Designing a nanobody against a cyanobacterial short-chain dehydrogenase/reductase

The target is a short-chain dehydrogenase/reductase (SDR) from Cyanophyceae, possibly one domain of it: MNNKVAVVVGATWGIGAAVARKLAQTGTKLVLVARNSTQLQTLAKELETTEVLPVSTDITDPQQVDSLIQKTSDYLGQIDILINAAGAGILKQWNKMEINIQPESHLFF

The starting nanobody, numbered sequentially along its chain: EVQLVESGGGVVQPGGSLRLSCVASRIDIRDSIMAWYRQTPGNQRDWLATIYTDGDANYADSVKGRFTVSRDNAKNTVYLQMNSLRPEDTALYYCRDLWEDYWGQGTLVTVSS

A model of the two together, with the target as the first chain:
């Protein structure tokens, strides 16, 4: 998992936070996505030695999702892992992102 | 236009210290998360440290205990104090504003006898 990049959507609660913590243990670079910037900073600080890019995004806003995709693609290169812990309502937005992701990447609600 | 300008790089002997500065203009860094990276020729940029809005910081394992990041919001400046420098710390050092996604142009640190 070294030098891998994972995007975790819905990162500040429940399964998303648990997955973020597990991925951090493997040396994976993380993009943590949630609306609440304070909760994002709290989780990012917890992941002490891991490179974390917290991105405050309202995933129901298509323009903000497009911005997230551009930041992730332009700066981090390819995304190796995509975890969607925010629910089914965003799948159409994330399908745009999957066109540019490696085939072995997973997309979950 | 927003600028982040790094300074304080130079040539230093192994075991020495340097303090890097990153001065921001046309943005207020008070509410921003700031980070330091470094890059050697032919390699990707490596993350070194992140400083959060409240002044808490996280460090990569390779620099933890030797490097300290701090911020002075009144001067719109972030610092990287680098102690116990090693030849492998030779690199171009960049600061980054994580919220606004801006980078500086870098300052060169060379650690050699």
């Amino acid at each position: 998992m070294n030098n891998k990049v994972a995007v975790v959507v819905g990162a500040t609660w429940g399964i998303g936070a648990a997955v973020a913590r597990k991925l951090a243990q493997t040396g994976t670079k993380l993009v943590l996505v949630a609306r609440n910037s304070t909760q994002l900073q709290t989780l990012a600080k917890e992941l002490e030695t891991t490179e974390v890019l917290p991105v405050s995004t309202d995933i129901t806003d298509p323009q903000q999702v497009d911005s997230l995709i551009q930041k992730t693609s332009d700066y981090l290169g390819q995304i190796d892992i995509l975890i969607n812990a925010a629910g089914a309502g965003i799948l159409k937005q994330w399908n745009k992102m999957e066109i540019n992701i490696q085939p072995e990447s997973h997309l979950f609600f | 236009e927003v600028q982040l300008v790094e300074s304080g790089g130079g040539v230093v002997q192994p075991g020495g210290s340097l303090r890097l500065s990153c001065v921001a203009s046309r943005i207020d860094i008070r509410d921003s998360i700031m980070a330091w990276y470094r890059q050697t020729p032919g390699n990707q940029r490596d993350w070194l440290a992140t400083i959060y809005t409240d002044g808490d910081a996280n460090y990569a394992d390779s620099v933890k205990g030797r490097f300290t990041v701090s911020r002075d919001n009144a001067k719109n400046t972030v610092y990287l104090q680098m102690n116990s420098l090693r030849p492998e710390d030779t690199a171009l050092y960049y600061c980054r504003d994580l919220w606004e996604d801006y980078w500086g142009q870098g300052t060169l640190v060379t650690v050699s006898s």

Every structure and binding outcome here is a computed prediction, and none has been measured.

The first mutant makes two changes in CDR2 of the starting nanobody, our initial template: Tyr52Arg and Asp54Thr. Tyr52 lies against the target's Gln41, Ala44 and Lys45, and Asp54 forms a salt bridge with that lysine. With these changes in place, the target is predicted to be engaged far more weakly than by the template. No reliable binding arrangement emerges. Adding a positive charge beside Lys45 while removing a negative one is plausibly unfavorable.

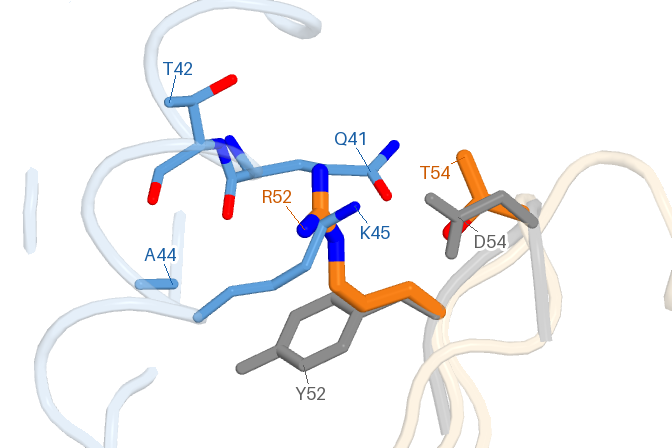
Tyr52Arg and Asp54Thr laid onto the template's pose, with old side chains gray, new ones orange and the target's Gln41, Thr42, Ala44 and Lys45 blue. Throughout, dashed lines are the polar contacts of just the one model drawn; only those that persist from model to model count as bonds in the text.

The next mutant pairs Tyr52Gly with Asp101Asn in CDR3, where the aspartate only grazes the target's Lys71. The predicted verdict is a severely impaired binder. Again the model cannot place the nanobody with confidence. Glycine leaves nothing to cover the helix where the tyrosine ring lay, a likely cost, although the two changes are not separated here.

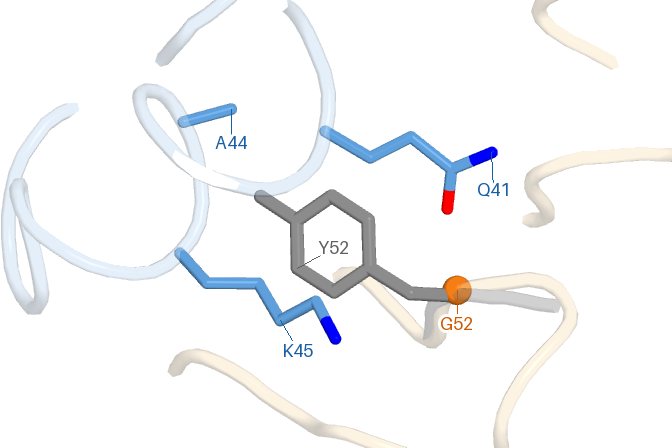
Tyr52Gly laid onto the template's pose, beside the target's Gln41, Ala44 and Lys45.

Asp101Asn is now combined with Asp28Thr, at a CDR1 position with no lasting target contact. This mutant is predicted to bind more avidly than the template, and takes its place. Asn101 rests against the target's Lys71, the binder's Thr53 gains packing against Gln41, and Thr28 stays out of contact. A neutral amide may sit more easily near the target's acidic Asp74, though either change could be responsible. The result also points to Tyr52Gly as the trouble in the previous mutant.

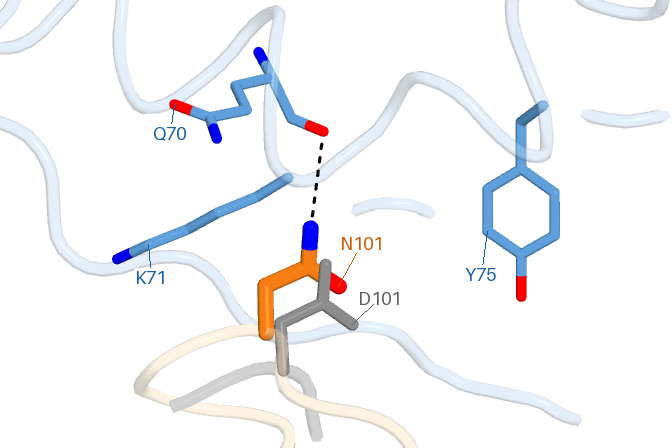
Asp101Asn with the target's Gln70, Lys71 and Tyr75.

Ile33Leu in CDR1 and Leu98Met in CDR3 alter residues that touch the target's Gln41 and Leu53, respectively. Together they are a predicted improvement for binding, and both enter the template. Leu33 lies against the target's Pro54, while Met98 keeps Leu53 and also reaches Tyr75. The binder's Trp99 gives up its contacts with Ser37 and Lys71, and trades packing on Pro54 for a hydrogen bond to that residue's backbone. The reshaped hydrophobic side chains probably fit this exposed strand better.

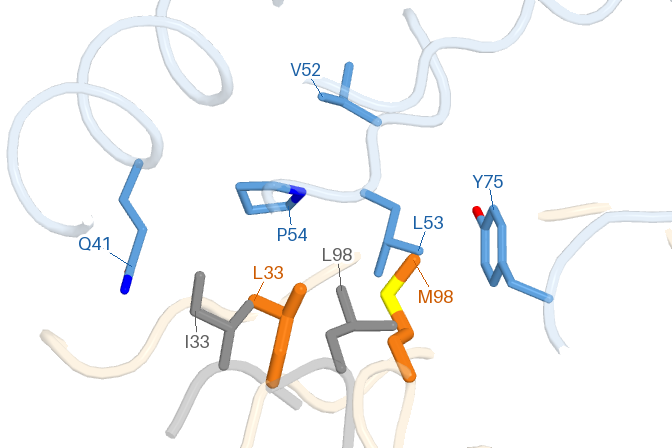
Leu98Met and Ile33Leu with the target's Gln41, Val52, Leu53, Pro54 and Tyr75.

Asp54Trp and Trp99Lys replace a salt-bridge partner of the target's Lys45 and the ring that now touches Gln41 and bonds to the Pro54 backbone. With these in place, the model has the target engaged less well than by the template. The nanobody docks differently, with Trp54 against the target's Leu53 and Lys71, and Lys99 in a salt bridge with Glu51. These new contacts apparently do not repay the loss of the original arrangement.

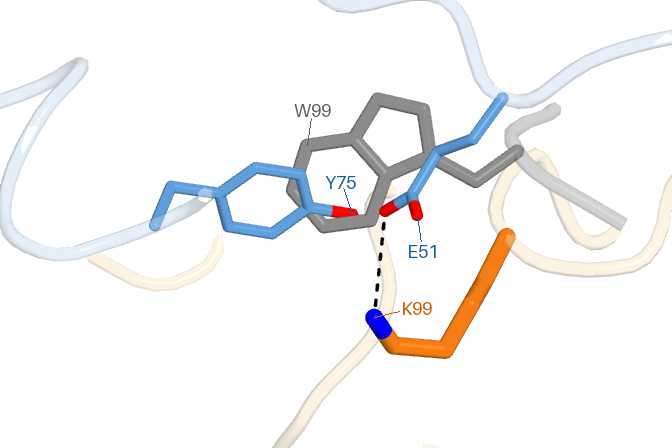
Trp99Lys with the target's Glu51 and Tyr75, the template laid onto the mutant's pose.

Arg96Lys and Glu100Tyr both fall in CDR3. Arg96 lies against the target's Tyr75 and hydrogen-bonds to its backbone, whereas Glu100 just brushes Lys71. The computed verdict is a much poorer binder. Lys96 hardly reaches Tyr75, and Tyr100 finds no stable partner. The binder's Thr53 loses its backbone hydrogen bond to Gln41, and Trp99 its bond to Pro54. The disturbance seems to spread beyond the altered sites, but cannot be assigned to one change.

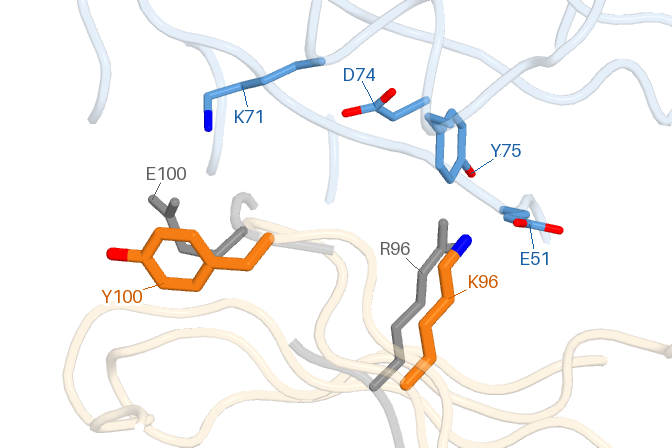
Arg96Lys and Glu100Tyr with the target's Glu51, Lys71, Asp74 and Tyr75.

Asp56Ser replaces a CDR2 residue that packs against and salt-bridges the target's Lys45, and Glu100Pro accompanies it. This mutant is expected to bind far less avidly than the template. Ser56 still touches Lys45 but cannot pair with its charge, and Pro100 makes no consistent contact. The binder's Tyr52 shifts from Gln41 to Pro54, Asn58 stops packing on Lys45, and Trp99 loses its Pro54 bond, although Tyr59 gains a backbone bond to Glu48. Both the missing charge and a proline-constrained CDR3 could contribute.

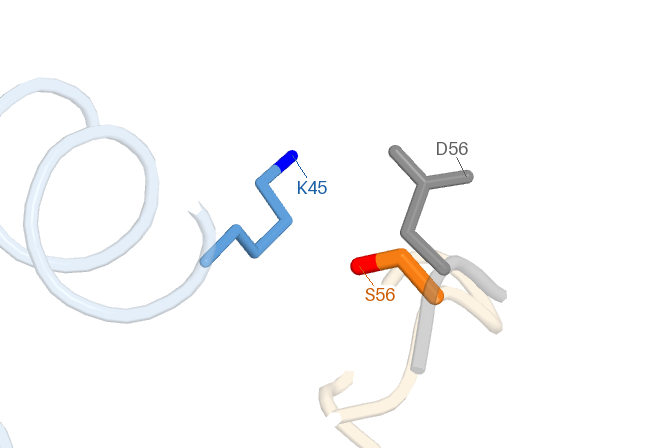
Asp56Ser beside the target's Lys45.

Arg96Lys, at the Tyr75 contact, is next paired with Asn101Leu. In the current template, Asn101 sits against the target's Asp74 and hydrogen-bonds to its backbone. The pair is a large predicted setback for binding. Lys96 packs against Tyr75, Leu101 against Lys71 and Tyr75, and the binder's Trp99 exchanges its Pro54 bond for a backbone bond to Lys71. Leucine's side chain cannot hydrogen-bond, which may matter at this polar helix end.

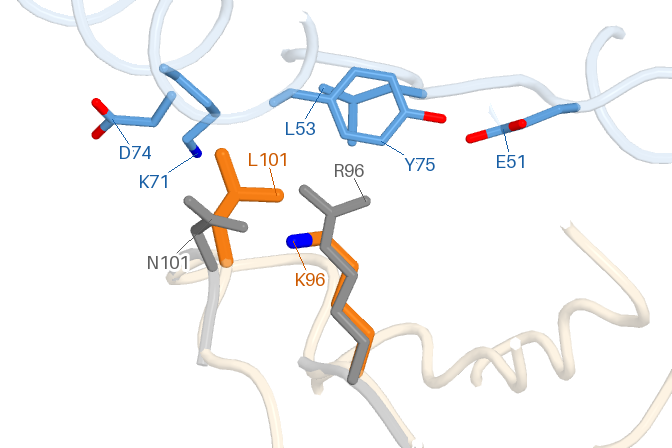
Asn101Leu and Arg96Lys with the target's Glu51, Leu53, Lys71, Asp74 and Tyr75.

Leu33Pro and Tyr52Leu change the residue touching the target's Pro54 and the ring covering Gln41, Ala44 and Lys45. With both in place, predicted engagement falls far below the template's. No dependable pose is found. Leucine lacks tyrosine's broad, flat face, and proline may distort the end of CDR1.

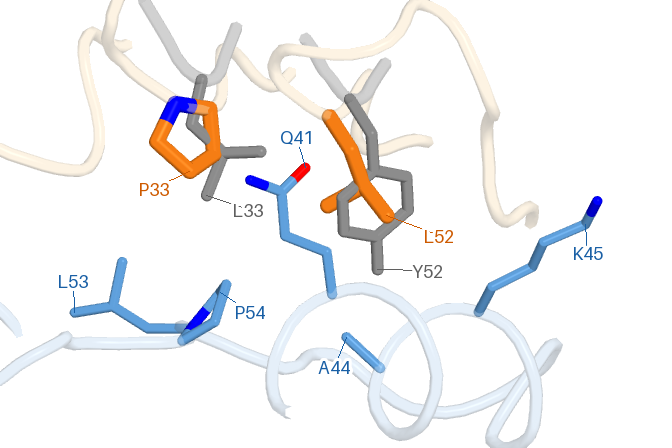
Tyr52Leu and Leu33Pro with the target's Gln41, Ala44, Lys45, Leu53 and Pro54.

Arg30Ser alters a CDR1 residue with no regular target contact, and Asn101Gly removes the side chain that meets the target's Asp74. The prediction is a greatly impaired binder. Ser30 remains uninvolved, and Gly101 bonds to Tyr75 through its own backbone. The binder's Met98 loses Tyr75, and Trp99 loses its Pro54 bond. Glycine may loosen CDR3, though an indirect effect of Ser30 is possible.

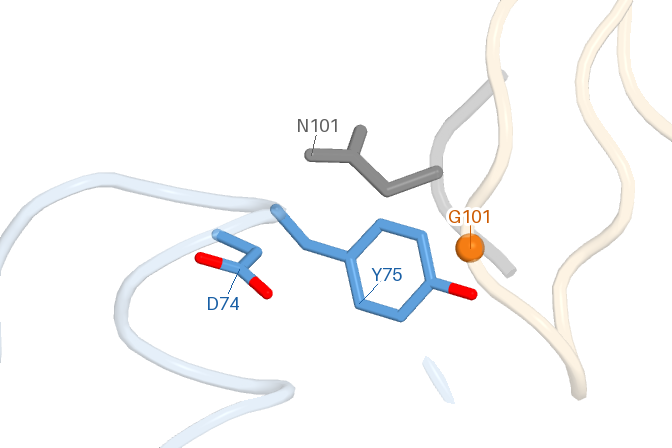
Asn101Gly with the target's Asp74 and Tyr75.

Tyr52Val and Arg96Glu replace the binder's contacts with the target's Gln41 to Lys45 stretch and with Tyr75. The mutant is predicted to bind much less avidly than the template. Its placement is too uncertain to describe. Valine, like arginine, glycine and leucine before it, offers no aromatic ring at position 52, and glutamate brings negative charge toward the target's Asp74.

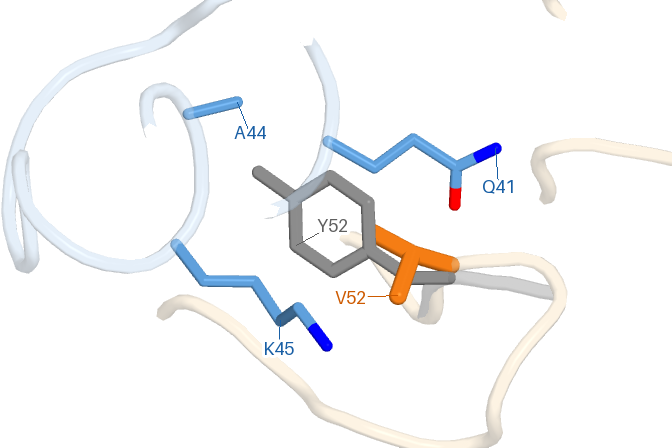
Tyr52Val laid onto the template's pose, beside the target's Gln41, Ala44 and Lys45.

Asn58Pro in CDR2 comes with Arg96Trp at the Tyr75 contact. Asn58 hydrogen-bonds to the backbone of the target's Ala44 and lies against Lys45 and Glu48. These changes are computed to be a major setback for binding. The model settles on no trustworthy complex. Proline cannot supply the amide's hydrogen bond, and tryptophan replaces a flexible cation with rigid bulk; either might suffice.

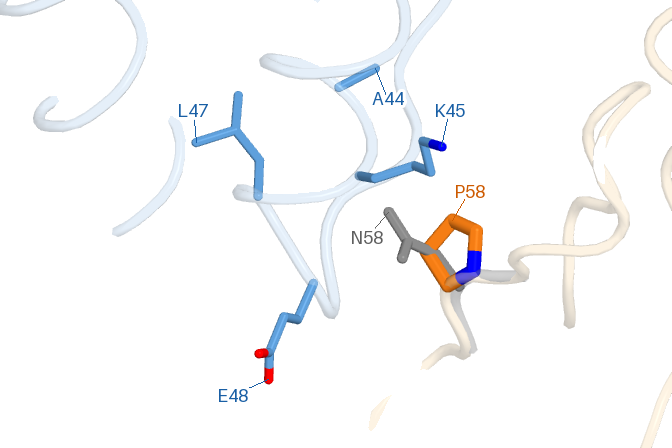
Asn58Pro laid onto the template's pose, beside the target's Ala44, Lys45, Leu47 and Glu48.

Arg96Glu and Asn101Phe replace the residues bonded to the backbone of the target's Tyr75 and Asp74. With them in place, the target is predicted to be held far less well than by the template. Glu96 touches Tyr75, Phe101 lies against Lys71 and Tyr75, and the binder's Leu33 picks up Gln41. Packing seems a poor substitute for the lost hydrogen bonds, and Glu96 may be repelled by nearby acidic groups.

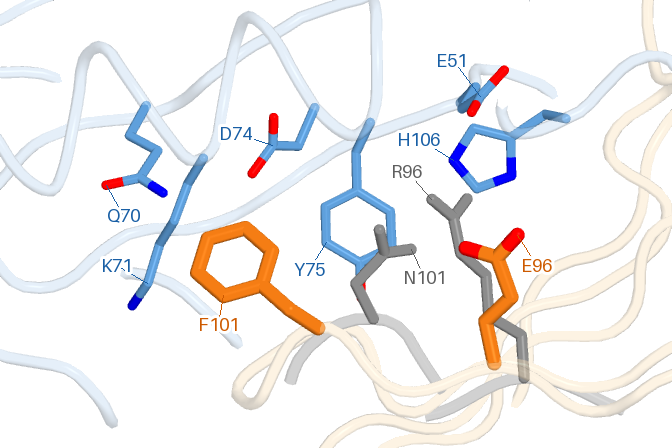
Asn101Phe and Arg96Glu with the target's Glu51, Gln70, Lys71, Asp74, Tyr75 and His106.

Asn58Trp and Trp99Met alter the side chains that bond to the backbone of the target's Ala44 and Pro54. The modelled verdict is a far weaker binder. No convincing pose results. Tryptophan may be too large for the space at position 58, while methionine lacks the ring NH that Trp99 can donate.

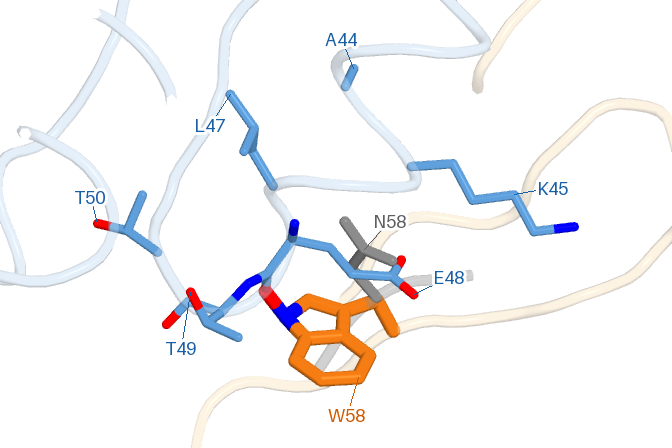
Asn58Trp with the target's Ala44, Lys45, Leu47, Glu48, Thr49 and Thr50.

Met98Trp and Asn101Tyr put aromatic rings where methionine touches the target's Leu53 and Tyr75 and asparagine meets Asp74. The mutant is expected to bind far less avidly than the template. Trp98 spreads over the target's Leu53, Pro54 and Val55, but Tyr101 has no steady partner. The binder's Trp47 loses Thr49, Tyr52 loses Gln41, and Thr53 loses its backbone bond to Gln41. The added bulk may lever the rest of the interface out of position.

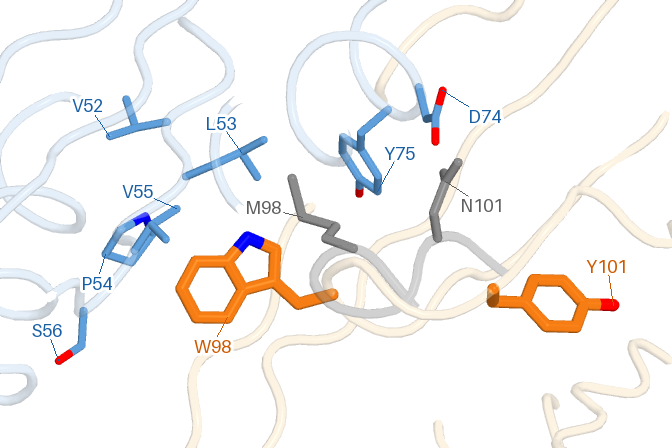
Met98Trp and Asn101Tyr with the target's Val52 to Ser56, Asp74 and Tyr75.

Ile29Val, at a CDR1 position without persistent target contact, is combined with Arg96Lys at the Tyr75 contact. The pair is a predicted improvement for binding and becomes the template. Val29 stays clear of the target, while Lys96 forms a salt bridge with its Asp74. The binder's Asn101 gains a hydrogen bond to Ser73 and Trp103 one to Asp74, although Met98 loses Tyr75. This polar network probably explains the gain. The earlier Lys96 mutants lacked the salt bridge and also changed position 100 or 101, so lysine may need those neighbors intact. A contribution from Val29 cannot be excluded.

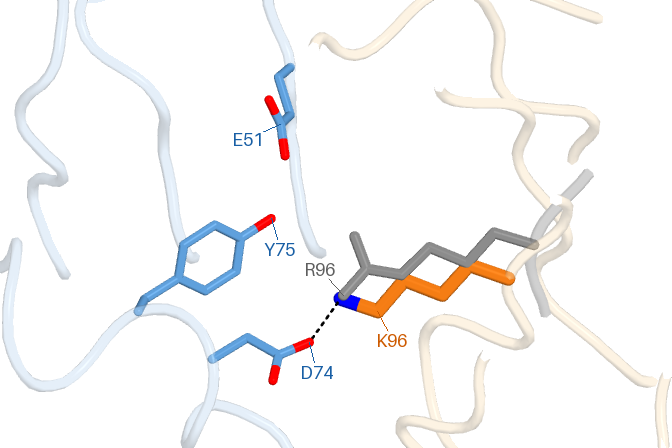
Arg96Lys with the target's Glu51, Asp74 and Tyr75.

This mutant is the best design overall, with a confidently modelled interface and predicted binding far better than the starting nanobody's. It carries Asp28Thr, Ile29Val, Ile33Leu, Arg96Lys, Leu98Met and Asp101Asn.

Its sequence is: EVQLVESGGGVVQPGGSLRLSCVASRITVRDSLMAWYRQTPGNQRDWLATIYTDGDANYADSVKGRFTVSRDNAKNTVYLQMNSLRPEDTALYYCKDMWENYWGQGTLVTVSS

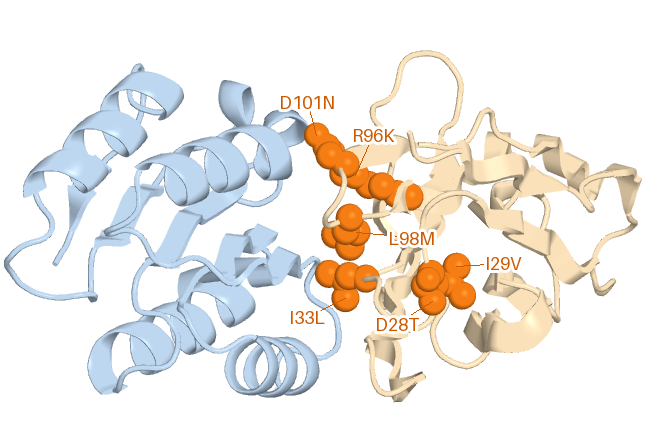
The final complex, with the target pale blue, the binder pale orange and side chains that differ from the start as orange spheres.

On the target's helix from Gln41 to Lys45, the predictions favor an aromatic Tyr52 on the binder, Thr53 bonding to Gln41, acidic residues at 54 and 56 for Lys45, and a compact hydrogen-bonding Asn58. Along the target's Leu53 and Pro54, they favor moderately sized hydrophobic residues at 33 and 98, with Trp99 bonding to the backbone. Around the target's Asp74, they favor a positive charge at 96 and a small amide at 101, supported by Trp103. The binder's framework residues Tyr37, Trp47, Asp61 and Lys64 meet the target's Glu48 to Glu51, but were never varied.

The predictions disfavor replacing Tyr52, removing the acids facing Lys45, placing glutamate or tryptophan at 96, putting glycine or a large hydrophobic residue at 101, and introducing proline into the binding loops. Because every mutant carries two changes, these preferences are inferences from pairs. Taken together, they favor conservative changes that preserve the existing pose and its polar contacts.